Interviewer: The target is a bacterial DUF5063 domain-containing protein: MENENPADKFVAFVREYCTWSESKARTETEEVKTAIKLLANLYANVLAMPNDNLCEDIDGSRISDEEWNVVFKRFGALPFNFYSTFFSPHKLSSDEHCVGDLADDLADIYRDLKCGHELYERGHVKEAFREWKQSFNMHWGRHLSSALNALHAYADDEGIEL

The starting minibinder is: GEEREKLRKYLKRLIRDENELFAAFARRVAEQIADARERKAAAGPDGADGGKEWRALSLELIAESKKYEYRKREYEENIEDLKAKLAVVES

All structures and binding outcomes here are computed rather than measured.

What does Lys9 to Gln, in the binder's first helix, do to binding?

Designer: It impairs predicted binding. Lys9 forms salt bridges with the target's Asp57 and Asp59, whereas neutral Gln only hydrogen-bonds to Asp57. That acidic patch probably prefers a positive partner, and the starting design remains the current lead.

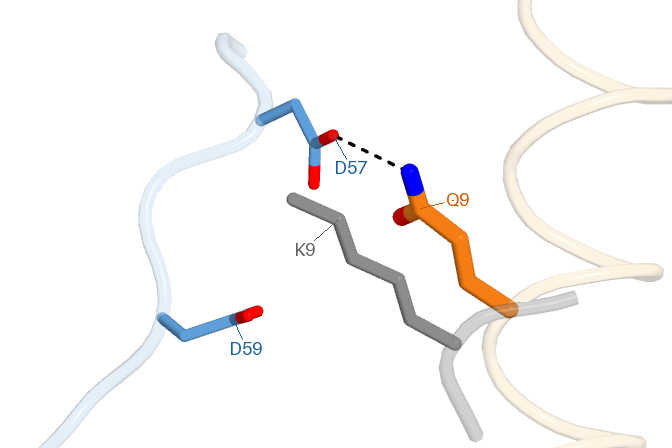
Binder Lys9 to Gln near target Asp57 and Asp59, with the old side chain gray, the new one orange and target residues blue. In every panel, a dashed line is a polar contact in that particular model; the description keeps to bonds found in a majority of the models.

Interviewer: Does the neighboring substitution, Tyr10 to Phe, improve or worsen binding?

Designer: It improves it in the model, and this becomes the current lead. Both rings lie against the target's Gln134, Ser135 and Met138, so the contacts don't explain the gain. Shedding the hydroxyl may make the ring easier to bury.

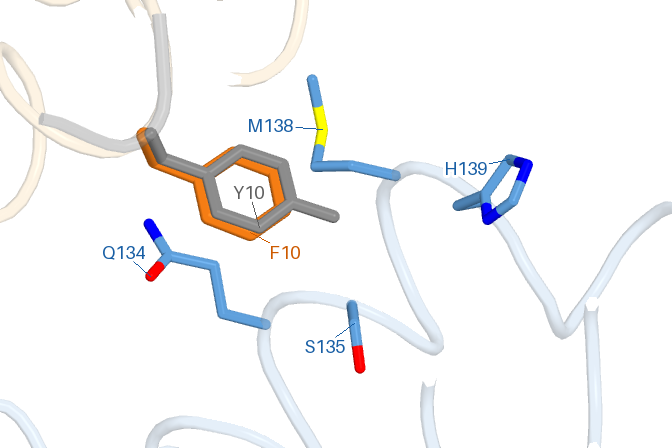
Binder Tyr10 to Phe beside target Gln134, Ser135, Met138 and His139.

Interviewer: Does Ala63 to Thr, in the binder's second helix, make the association less stable?

Designer: Yes, it is predicted to be far less stable. Ala63 rests against the target's Phe82, and with Thr the binder cannot be placed reliably. A branched side chain may fit poorly there, or suit the helix less well.

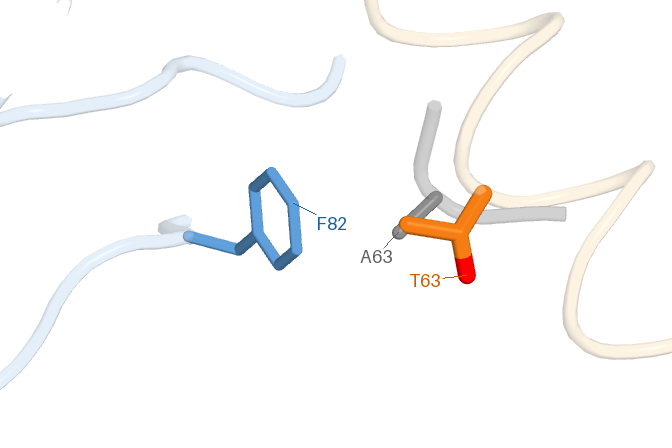
Binder Ala63 to Thr beside target Phe82.

Interviewer: Does Asn78 to His, further along that helix, cost us anything?

Designer: Yes, a great deal of predicted binding. Asn78 touches the target's Met138 and hydrogen-bonds to its backbone. His stays in contact but loses the bond, and contacts along the binder's first helix rearrange. The bulkier ring may be hard to accommodate.

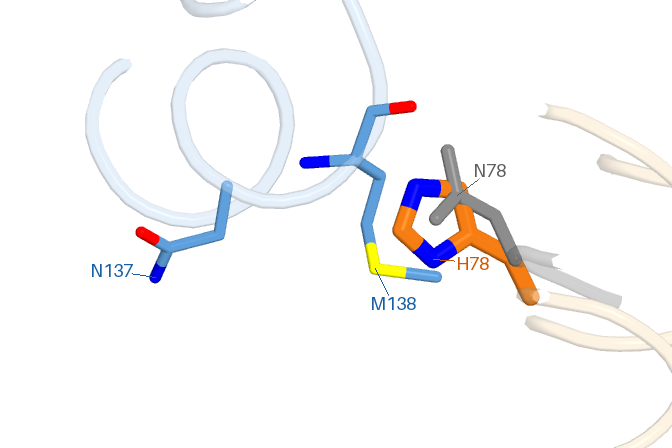
Binder Asn78 to His near target Asn137 and Met138.

Interviewer: Is Ala63 to Arg with Glu77 to Phe, both in the second helix, an upgrade?

Designer: No, a large predicted downgrade. The positions still meet the target's Phe82 and Phe87 respectively, but binder Glu64 loses contact with Phe82. Arg may crowd its neighbor, though neither substitution can be blamed alone.

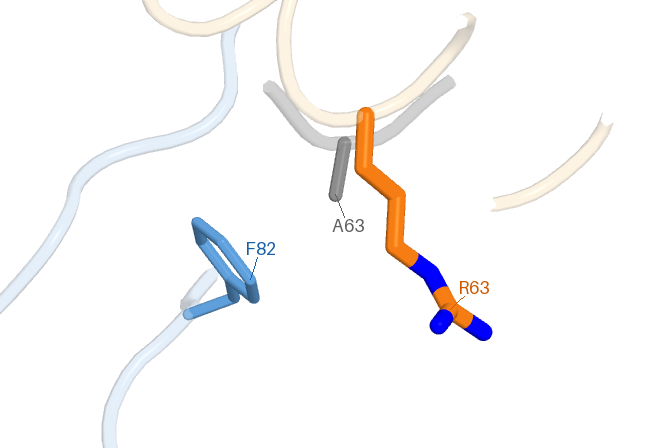
Binder Ala63 to Arg beside target Phe82.

Interviewer: How does Arg13 to Asp, in the first helix, look for binding?

Designer: Poor; computed binding deteriorates sharply. Arg13 lies against the target's Arg62, despite their like charges, and forms a salt bridge with its Glu131. Asp makes no lasting contact, probably because it is too short and has the same charge as Glu131.

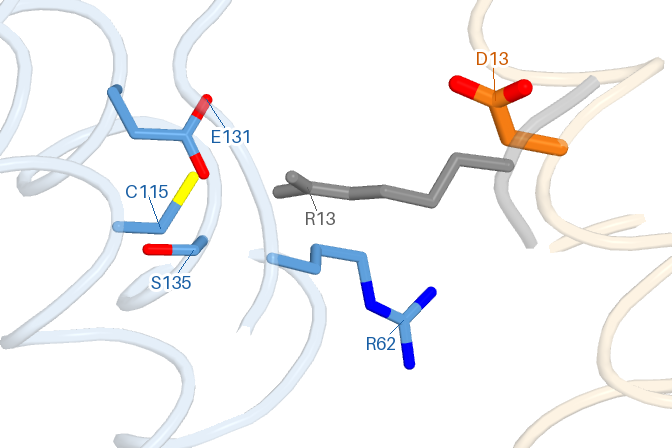
Binder Arg13 to Asp near target Arg62 and Glu131.

Interviewer: Explain what Ala63 to Lys with Lys66 to Glu does in the second helix.

Designer: The pair greatly impairs predicted binding. Lys63 keeps contact with target Phe82 and also reaches target Val99, which position 66 still touches. Meanwhile, binder Phe10 leaves target Met138. This fits a preference for a small residue at 63, but the charge reversal at 66 could also be responsible.

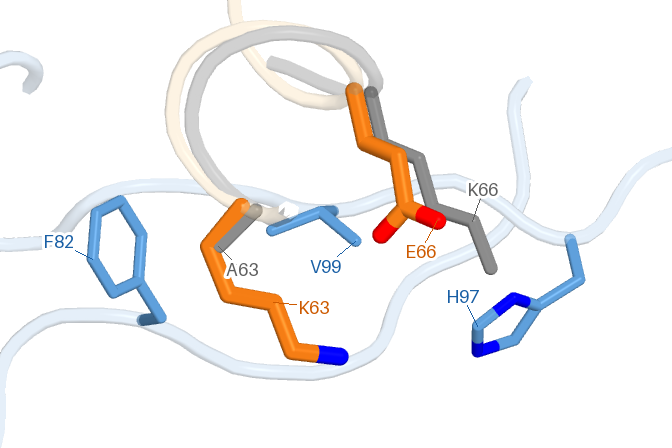
Binder Ala63 to Lys and Lys66 to Glu near target Phe82, His97 and Val99.

Interviewer: Can you tell me whether Arg73 to Ser, in the same helix, improves or worsens binding?

Designer: It worsens it severely in the prediction. Arg73 leans on Phe87 in a target loop, and Ser leaves the binder's placement uncertain. Arginine's long chain plausibly covers that ring in a way serine cannot.

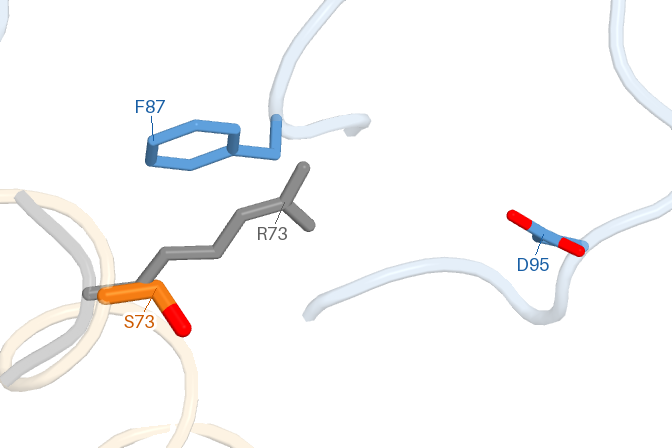
Binder Arg73 to Ser near target Phe87 and Asp95.

Interviewer: Does Arg28 to Leu, in the first helix, together with Arg73 to His destabilize the association?

Designer: Yes, the modelled association becomes far less stable. Arg28 only grazes the target's Trp68, Phe72 and Asp104, while Arg73 meets its Phe87. With both replaced, no dependable arrangement emerges. The previous step casts suspicion on position 73, but the effects aren't separated.

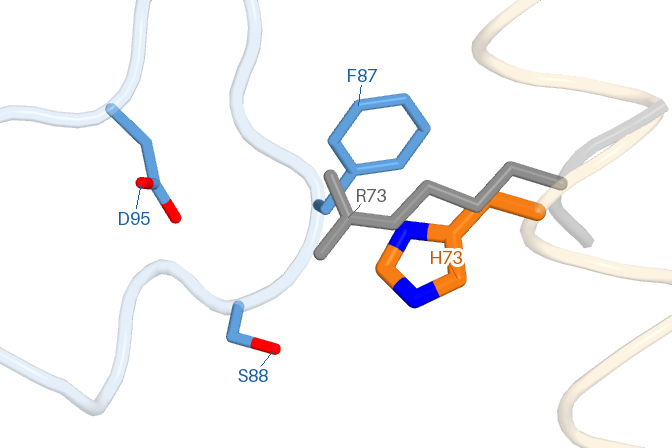
Binder Arg73 to His near target Phe87, Ser88 and Asp95.

Interviewer: Is there a cost to Leu7 to Glu in the first helix with Glu64 to Leu in the second?

Designer: No, there is a large predicted gain, and both join Phe10 in the current lead. Leu7 only brushes target Arg130 and Gln134, and Glu7 has no steady partner. Position 64 still meets target Phe82, now with a hydrophobic side chain that should suit an aromatic ring better.

The binder also shifts. Its Lys6 pairs with target Glu56 and its Phe10 reaches target Arg130, while its Glu3 and Lys9 lose their salt bridges. Neither substitution can take the credit alone.

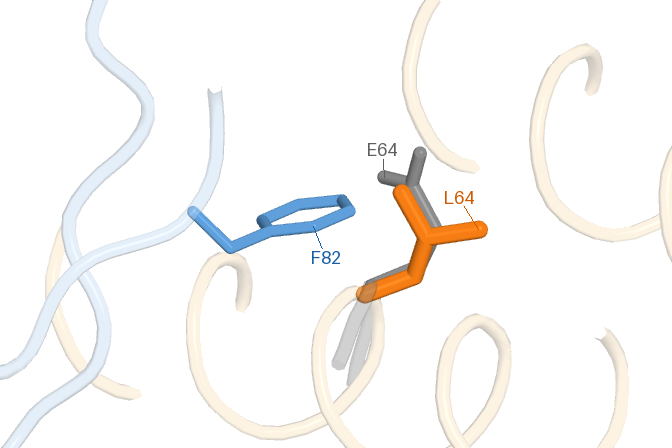
Binder Glu64 to Leu beside target Phe82.

Interviewer: Is Phe10 to Tyr with Leu64 to Phe an upgrade on that?

Designer: No, more of a predicted sidegrade. Tyr10 keeps target Asp57 and Arg130 but loses Gln134, and Phe64 meets target Phe82 as Leu does. Either hydrophobic residue may serve at 64, unless the two substitutions offset each other.

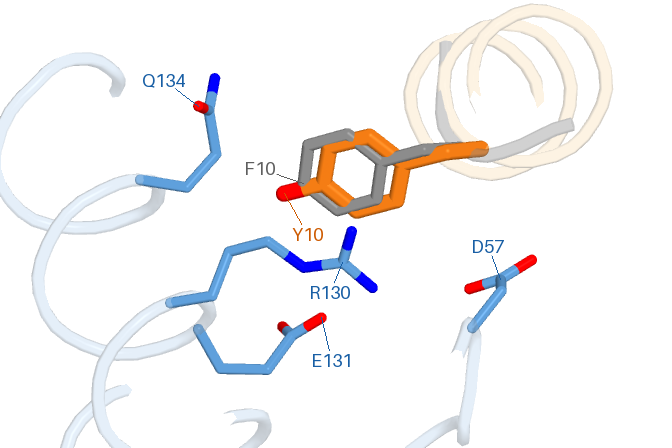
Binder Phe10 to Tyr near target Asp57, Arg130, Glu131 and Gln134.

Interviewer: How does the binder's Asn78 to Val look?

Designer: Unremarkable, with predicted binding about unchanged. Val stays against target Met138 without the backbone hydrogen bond, and binder Leu14 gains contact with that methionine. The bond seems dispensable here, so histidine's earlier trouble may be its shape, although that step starts from a different lead.

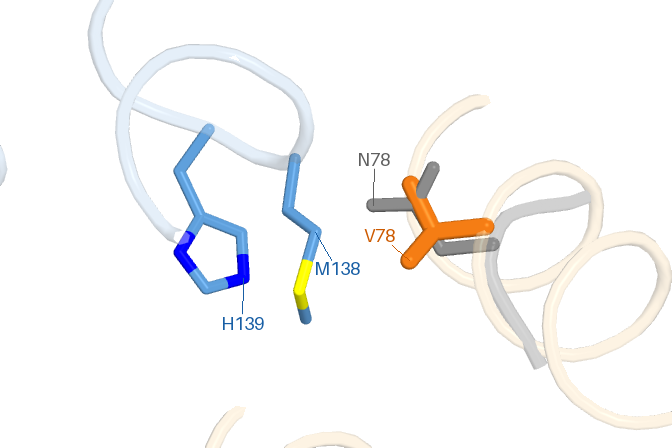
Binder Asn78 to Val near target Met138 and His139.

Interviewer: What does Phe25 to His do in the first helix?

Designer: It leaves computed binding essentially unchanged. Both rings only skim the target's Asp104, so there is probably little to gain or lose.

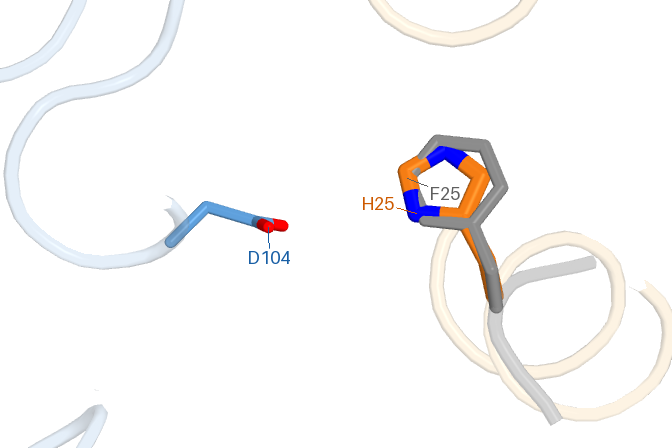
Binder Phe25 to His near target Asp104.

Interviewer: Does Glu18 to His, in that same helix, help or hurt?

Designer: Neither; the prediction looks neutral. His keeps the contact with target Met138 but gives up glutamate's hydrogen bond to target His139, suggesting that this bond adds little.

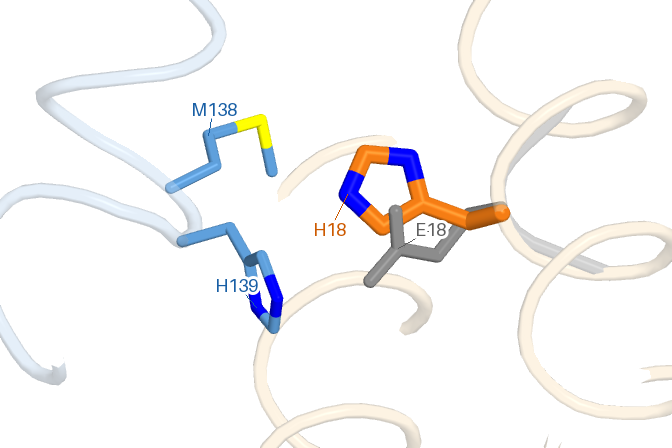
Binder Glu18 to His beside target Met138 and His139.

Interviewer: Does the binder's Phe10 to Gln make the association less stable?

Designer: No, expected stability is about the same. Phe rests against the target's Asp57, Arg130 and Gln134, while Gln scarcely reaches the first two. The ring may matter less since the binder's shift.

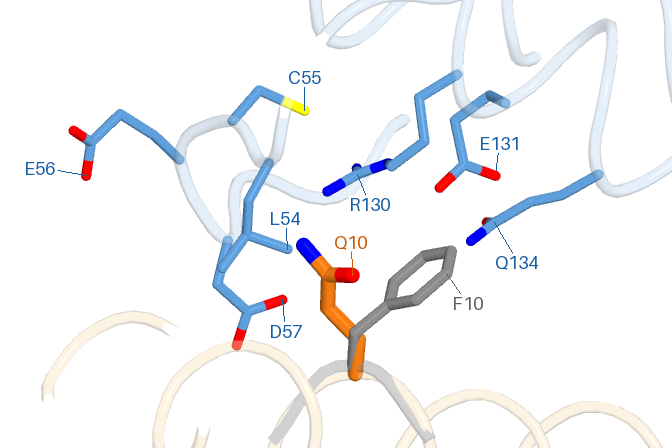
Binder Phe10 to Gln near target Asp57, Arg130 and Gln134.

Interviewer: Does Tyr70 to Phe, in the second helix, cost anything?

Designer: No real cost; predicted binding holds. The ring stays on the target's Thr85, Phe87 and Cys98 but loses Gly100 and Arg142. Binder Glu74 also loses its links to target Arg142 and His143. New ones may compensate, from binder Arg71 to target Asp105 and from binder Asn78 to target Arg142.

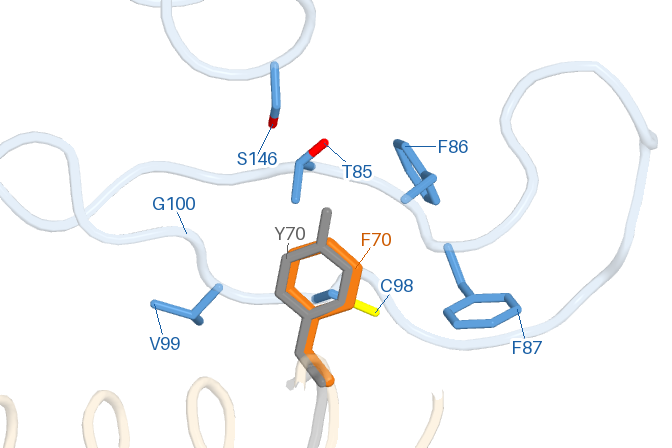
Binder Tyr70 to Phe near target Thr85, Phe87, Cys98 and Gly100.

Interviewer: Which design comes out best overall?

Designer: The current lead, carrying Leu7 to Glu, Tyr10 to Phe and Glu64 to Leu, with none of the neutral substitutions kept. It has a confidently modelled interface and is predicted to bind far better than the start.

Its sequence is: GEEREKERKFLKRLIRDENELFAAFARRVAEQIADARERKAAAGPDGADGGKEWRALSLELIALSKKYEYRKREYEENIEDLKAKLAVVES

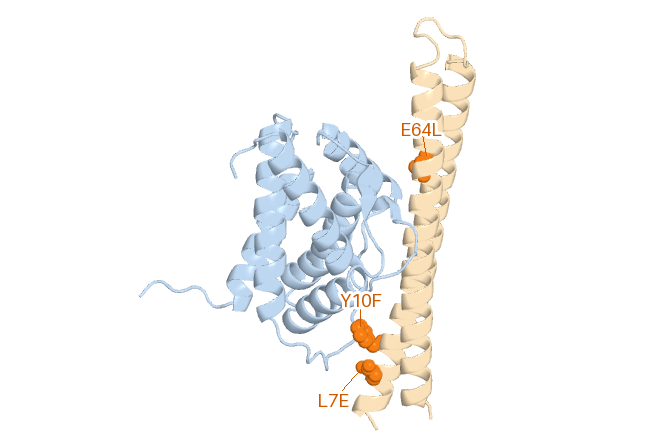
The final complex, with the target pale blue, the binder pale orange and the side chains that differ from the start as orange spheres.

Interviewer: What does this target want from a binder?

Designer: The predictions favor covering the target's Phe82 and Phe87 with the second helix. That means small Ala63 and probably a hydrophobic residue at 64 for the former, and long Arg73 for the latter, alongside either Tyr or Phe at 70. In the first helix, they favor long, positive Arg13, which pairs with target Asp57 and Glu131. Binder Lys67 and Arg71 meet the acidic patch of target Asp101, Asp104 and Asp108, though no step tests them.

Binder positions 10, 18, 25 and 78 tolerate the substitutions tried in the final background. The predictions argue against Asp at 13, Ser at 73, His at 78 and probably anything larger than Ala at 63, and, in the starting arrangement, against removing the positive charge at 9.